Engineer: The target is the bacterial ribonuclease VapC: MSWLLDTCILSELARSQPNPHVLGWISGLPNEALFVSVLTLGEIRKEVEKLSQGTRKERLRLWLEHDLVHWFEGRILPVDQGVANQWGELLAMLGRTVPAIDSLLAATALHHGLQLVTRDEKDFAFPGLVVFNPWSFS

The starting nanobody is: EVQLVESGGGLVQPGGSLTLSCAASGFLVGFAEMAWYRQAPGKKRELVAGIYSIADTEYMDSVKGRFTISRDNAKNSVYLQMNSLRAEDTAVYYCAARFVWDPDIEYWGQGTLVTVSS

Predicted structure:
Amino acid sequence: MSWLLDTCILSELARSQPNPHVLGWISGLPNEALFVSVLTLGEIRKEVEKLSQGTRKERLRLWLEHDLVHWFEGRILPVDQGVANQWGELLAMLGRTVPAIDSLLAATALHHGLQLVTRDEKDFAFPGLVVFNPWSFS
Amino acid sequence: EVQLVESGGGLVQPGGSLTLSCAASGFLVGFAEMAWYRQAPGKKRELVAGIYSIADTEYMDSVKGRFTISRDNAKNSVYLQMNSLRAEDTAVYYCAARFVWDPDIEYWGQGTLVTVSS
């Protein structure tokens, strides 16, 4: 069983006191089971680049470019033709306007047969998508 | 609960080597800024080495080339390899953690004593 992590998971793990349910869940899994989207790297980059210039911002850039990328090496999923095709099928099926990033994450999880991991379960009510909220894990 | 537990301190002769270990729980070391500090009797606590990413380490001038900080994310541990030890390296060594998104918070271990003596 393999997992696609939303941005909120990575943000939680970088806090001084990560939620113990989240930490317990991820610590019990092999790294090989954990995936992220290129979109998630882009969202983290955005938050880093919003910071004021200084040592903290530069350290976070290095962390994002080296540590996070190394942690998920081989498991950073692109929005390729397969994901784009899945996304088009998903949007046609829904018949309503949905946020692009959320639906692309859903399409990524569907295309690769992954469970989406997020705190925001309500935002990911998409057909066929399995969503797991580790904040509720016990 | 966050804990940092140092080990590997002891008595060593000048010119010798020692490896300190810091085992972390309650957070992932790969998501934190980790560092070793030391405090000799009657002296201020001083930064010895920091590891902020795979490619981002920092050393105090007097230990450059002799000490190496490293991190093992799988063991959730940080290490300080100390070579060519000198009497002035005698101190209690502390592991510390700071956090990217909570920069005002820092955690400290209990310390491990390193004595460099003939």

Analyst: All structures and outcomes here are computed predictions, with no experimental check behind them.

Engineer: The first round is F31V, numbering each chain sequentially. The binder's Phe31, in CDR1, sits against the target's Leu10, Leu13, Ala14, Trp63 and Trp71. What happens with valine?

Analyst: It is predicted to weaken binding greatly, so the starting design stays. No reliable pose emerges. Valine is also hydrophobic, but probably too short to fill the space that the ring occupies between these helical residues.

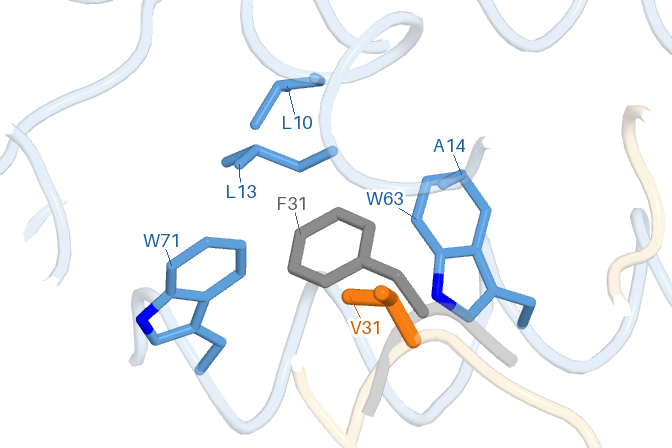
F31V near the target's Leu13, Trp63 and Trp71, with the old side chain gray, the new one orange and target residues blue. In every panel, a dashed line is a polar contact in that particular model; the text goes by what most predictions agree on, which may be fewer bonds.

Engineer: How about A55G with I105L? Ala55 in CDR2 touches the target's His66, and Ile105 in CDR3 its Ser16.

Analyst: The pair falls far behind in the prediction, with no dependable placement. Glycine removes a methyl group and loosens the backbone, while leucine branches differently from isoleucine. Either could be responsible.

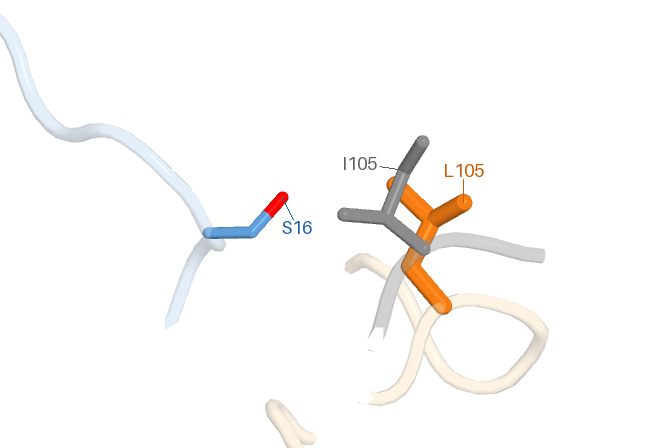
I105L beside the target's Ser16.

Engineer: Next are I54E and D102E. The binder's Ile54 lies against the target's Asp67 and His70, its backbone hydrogen-bonding to Asp67. Asp102 in CDR3 rests on the target's Ser16 and hydrogen-bonds to its side chain and backbone.

Analyst: Together they outperform the start in silico, and both carry forward. Glu54 keeps the old contacts and adds a hydrogen bond to the target's His70, which may outweigh its closeness to the negative Asp67. Glu102 retains both hydrogen bonds but loses the packing, and the binder's Trp101 trades the target's Ala14 for Leu60. Neither edit can be credited alone.

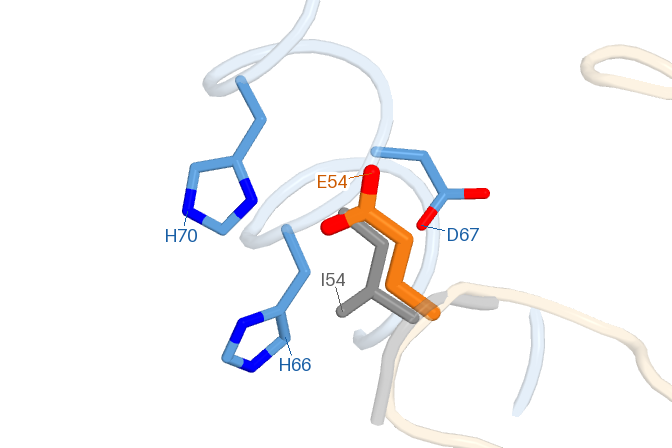
I54E with the target's His66, Asp67 and His70.

Engineer: What does E54S do, replacing that glutamate beside the target's Asp67 and His70?

Analyst: It badly underperforms the best design so far in silico. Serine hydrogen-bonds to Asp67, but the backbone bond and the His70 bond disappear. CDR1 also loses contacts with the target's Leu10 and Leu13 and a hydrogen bond to Trp63. Any relief from charge repulsion seems outweighed by a poorer overall fit.

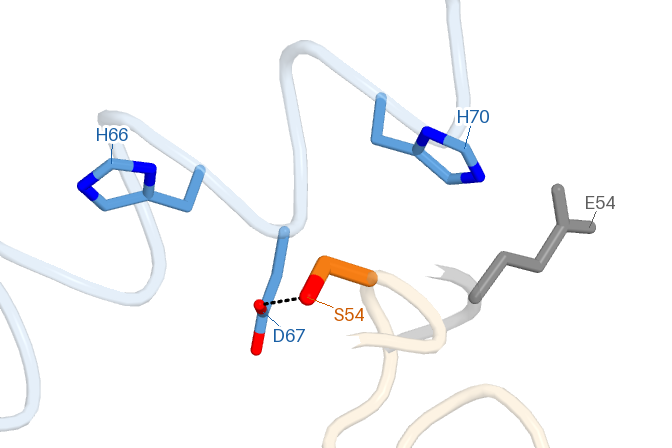
E54S near the target's Asp67 and His70, with the old binder laid onto the new pose.

Engineer: And F31D with F99N? The binder's Phe31 occupies the hydrophobic patch, and Phe99 in CDR3 lies along the target's Arg15 and Ser16.

Analyst: Predicted binding weakens sharply, and the complex has no trustworthy arrangement. Burying a charge among leucines and tryptophans is probably costly, though losing the second ring may contribute.

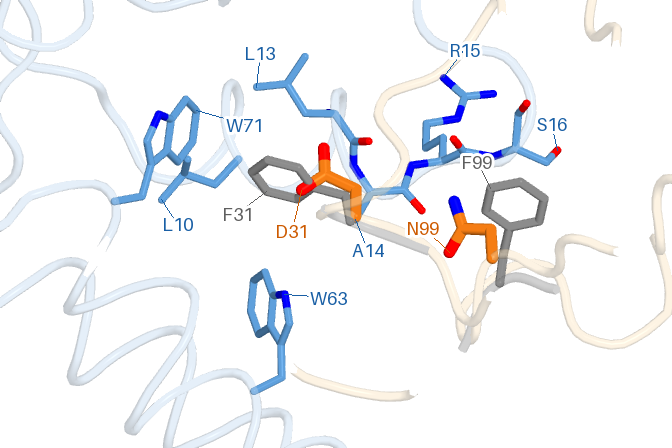
F31D and F99N laid onto the earlier design's pose, near the target's Leu13, Arg15, Ser16 and Trp63.

Engineer: E54N puts a neutral amide in place of the glutamate that hydrogen-bonds to the target's Asp67 and His70. How does it fare?

Analyst: It comes out far behind in the prediction, with too uncertain a pose to read contacts from. Asparagine, like serine, is shorter than glutamate and uncharged, which suggests that polarity alone is insufficient here.

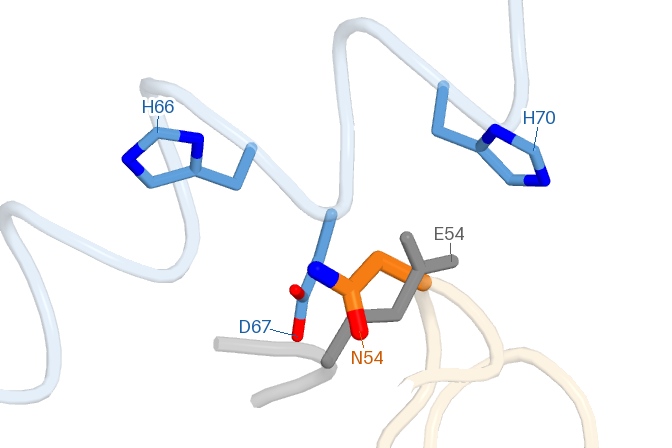
E54N beside the target's His66, Asp67 and His70.

Engineer: What about F99P, replacing the binder's ring against the target's Arg15 and Ser16?

Analyst: That underperforms in silico. Proline still touches Ser16 but no longer reaches Arg15. Hydrogen bonds from the binder's Val100 to the target's Arg56, and from its Tyr107 to the target's Gln17, also go. Proline likely covers less surface and constrains CDR3.

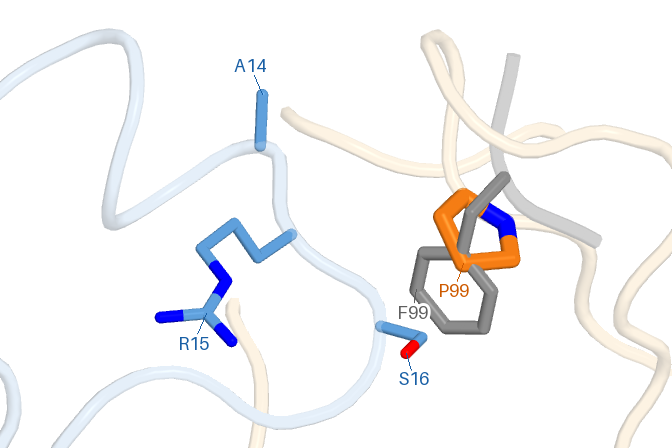
F99P with the target's Ala14, Arg15 and Ser16.

Engineer: This round pairs F31Q with S53Y. The binder's Phe31 and its CDR2 residue Ser53 both touch the target's Trp63, with Phe31 also covering the surrounding patch.

Analyst: The combination is predicted to weaken binding severely. No convincing pose forms. Glutamine may be too polar for the patch, or tyrosine too bulky for serine's place, and the two effects cannot be separated.

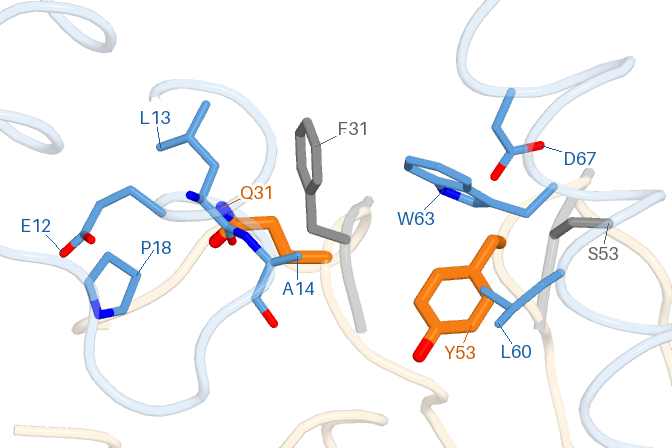
F31Q and S53Y laid onto the earlier design's pose, near the target's Leu13, Trp63 and Asp67.

Engineer: Then D56K and F99V? Asp56 in CDR2 touches the target's Leu62, while the binder's Phe99 meets the target's Arg15 and Ser16.

Analyst: They trail the best design so far by a wide margin in the prediction. Lysine keeps the Leu62 contact, but valine loses Arg15. The target's Arg59 also loses its salt bridge to the binder's Glu58 and has the binder's Arg98 close by. Added positive charge may suit this region poorly, although the missing ring could matter too.

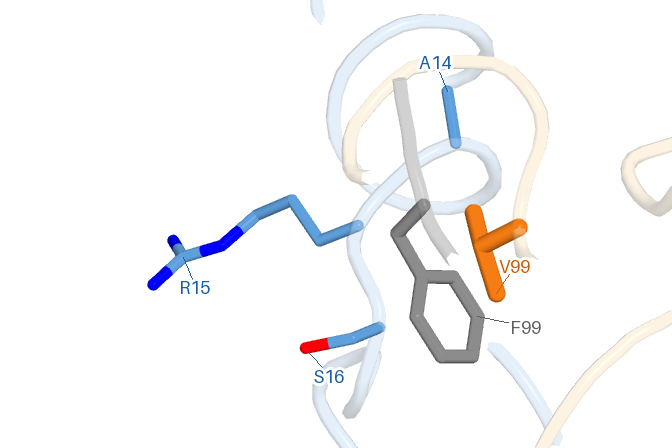
F99V beside the target's Ala14, Arg15 and Ser16.

Engineer: Trp101 in CDR3 spans the target's Glu47, Leu51 and Leu60. What comes of W101L?

Analyst: It is predicted to weaken binding. Leucine settles instead against the target's Ser11 and Ala14, with a backbone-to-backbone hydrogen bond to Ala14. These contacts apparently do not make up for tryptophan's broad surface.

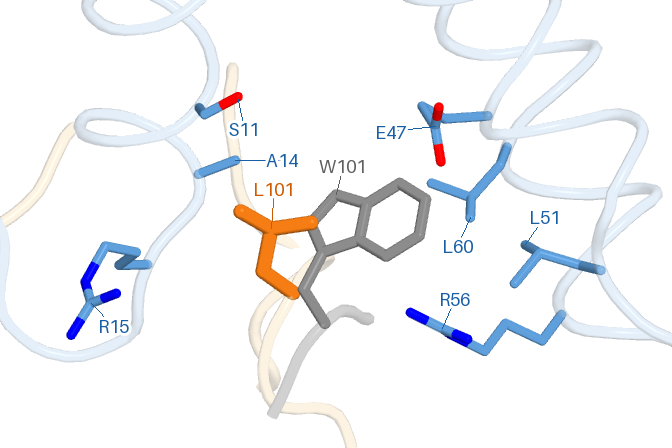
W101L among the target's Ser11, Ala14, Glu47, Leu51 and Leu60.

Engineer: Now E54I with I105L. The binder's Glu54 bonds to the target's Asp67 and His70, and its Ile105 touches the target's Ser16.

Analyst: This variant comes out behind in the prediction. Ile54 preserves the packing and backbone bond but loses the hydrogen bond to His70, while Leu105 only grazes Ser16. Either loss could explain it, so this does not isolate glutamate's value.

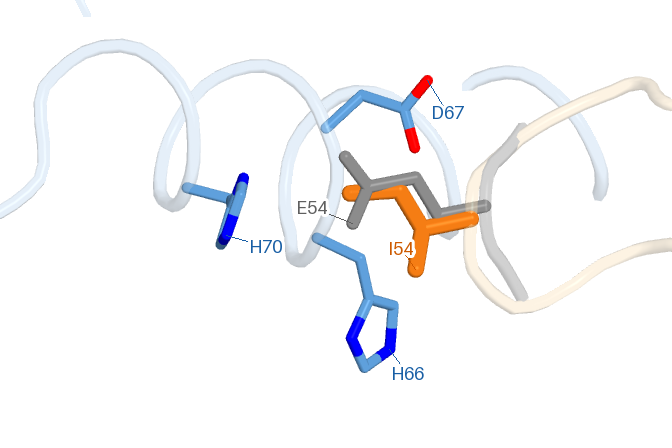
E54I with the target's His66, Asp67 and His70.

Engineer: How do F31Y and D56P do? They replace the binder's ring in the hydrophobic patch and its aspartate against the target's Leu62.

Analyst: In silico they underperform heavily, leaving no credible pose. Tyrosine keeps the ring but adds a hydroxyl that may be hard to bury, and proline may distort CDR2. Whether tyrosine alone is tolerated remains open.

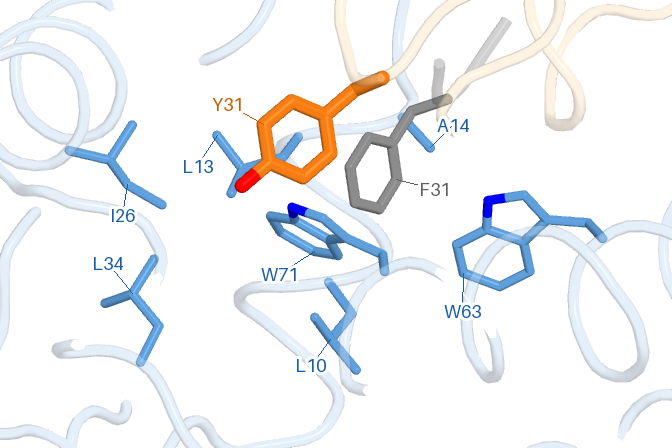
F31Y among the target's Leu10, Leu13, Trp63 and Trp71.

Engineer: What about S53W plus F99V? The binder's Ser53 adjoins the target's Trp63, and its Phe99 covers the target's Arg15 and Ser16.

Analyst: Binding is predicted to be much weaker, and the binder's position is unresolved. Tryptophan could crowd the helix around Trp63, but F99V appears in another losing pair, so the blame is uncertain.

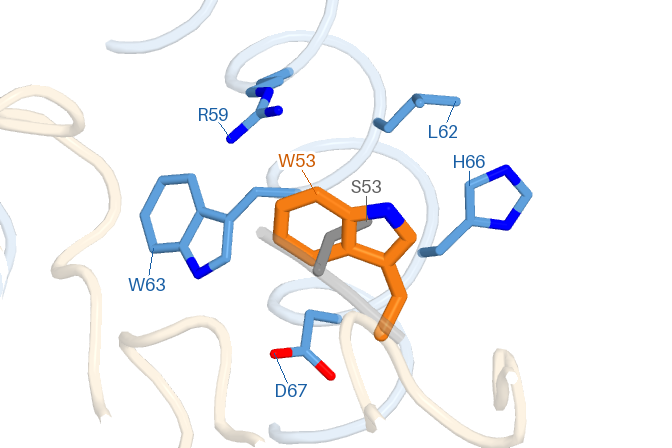
S53W near the target's Leu62, Trp63 and His66.

Engineer: Tyr52 in CDR2 leans on the target's Arg59. What does Y52D give?

Analyst: A design far behind in the prediction, without a reliable pose. Aspartate could in principle pair with arginine, but the result suggests that tyrosine's reach and flat face are more useful at this position.

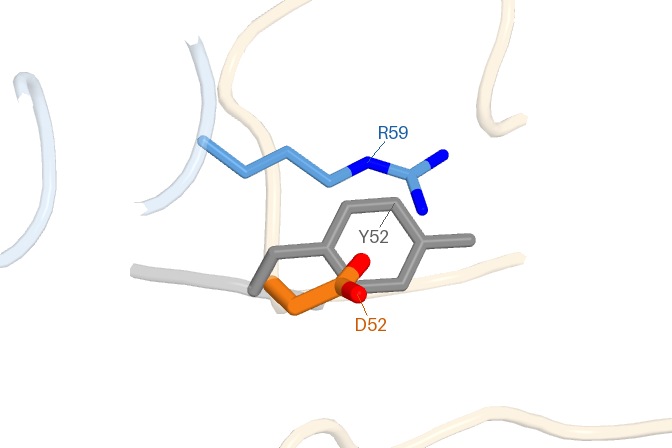
Y52D laid onto the earlier design's pose, beside the target's Arg59.

Engineer: Gly26 in CDR1 only brushes the target's Ser16, Gln17, Pro18 and Leu23. And G26T?

Analyst: It underperforms greatly in silico. Threonine just skims the target's Ser27, while the binder's Phe31 loses the target's Ala14 and its Ser53 loses the target's Trp63. The local contacts explain little. Glycine may permit a loop shape that threonine resists.

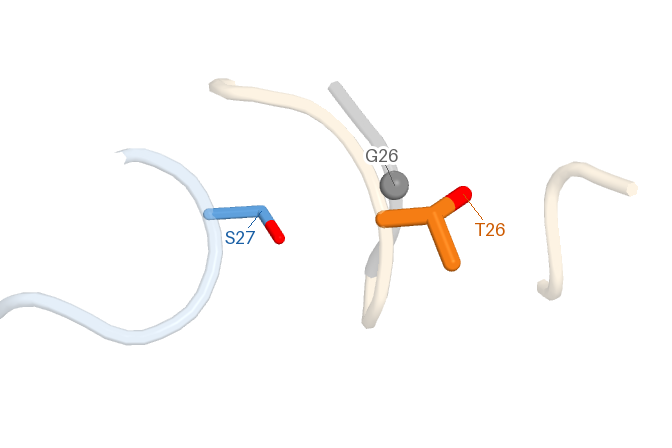
G26T near the target's Ser27, with the old binder laid onto the new pose.

Engineer: Gly30, also in CDR1, hydrogen-bonds through its backbone to the target's Trp63. What happens with G30L?

Analyst: It is predicted to strengthen binding over the best design so far, and it is kept. Leucine preserves the backbone bond and adds packing against the target's Asp67 and Trp71. It probably extends the hydrophobic contact beside the binder's Phe31 into space that glycine leaves empty.

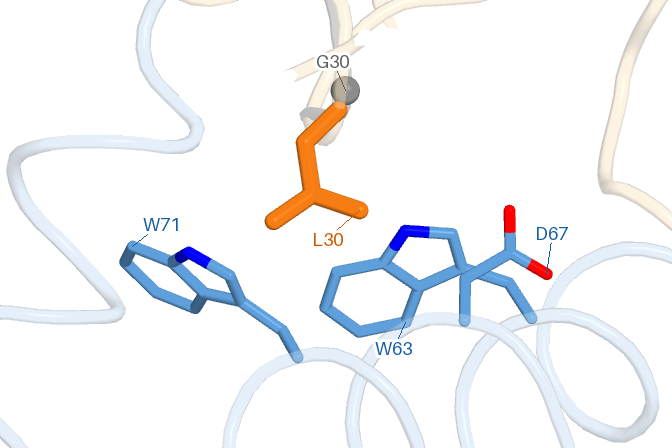
G30L with the target's Trp63, Asp67 and Trp71.

Engineer: Which design is best overall?

Analyst: The one carrying G30L, I54E and D102E, which comes out far ahead of the start in the prediction and has a confidently modelled interface: EVQLVESGGGLVQPGGSLTLSCAASGFLVLFAEMAWYRQAPGKKRELVAGIYSEADTEYMDSVKGRFTISRDNAKNSVYLQMNSLRAEDTAVYYCAARFVWEPDIEYWGQGTLVTVSS

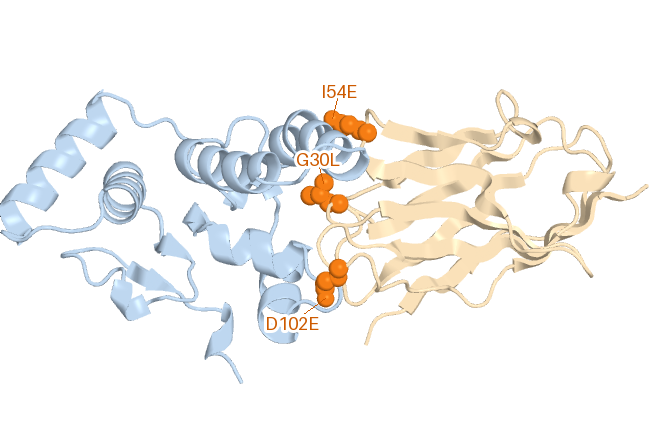
The whole final complex, with the target pale blue, the binder pale orange and the side chains changed from the start as orange spheres.

Engineer: So what does this target want from a binder?

Analyst: The predictions favor hydrophobic cover for the target's Leu13, Ala14, Trp63 and Trp71, supplied by the binder's Phe31 with Leu30 beside it. In CDR2, they favor Glu54 reaching the target's His70, and Tyr52 against the target's Arg59, which also forms salt bridges with the binder's Asp56 and Glu58. In CDR3, they favor large rings at Phe99 and Trp101, with Glu102 hydrogen-bonding to the target's Ser16.

They argue against shrinking those aromatic residues, putting short polar side chains at binder position 54, or giving position 26 a threonine. Bulk at binder position 53, glycine at 55, lysine or proline at 56 and leucine at 105 also look unfavorable, but less certainly, since each appears only alongside another edit.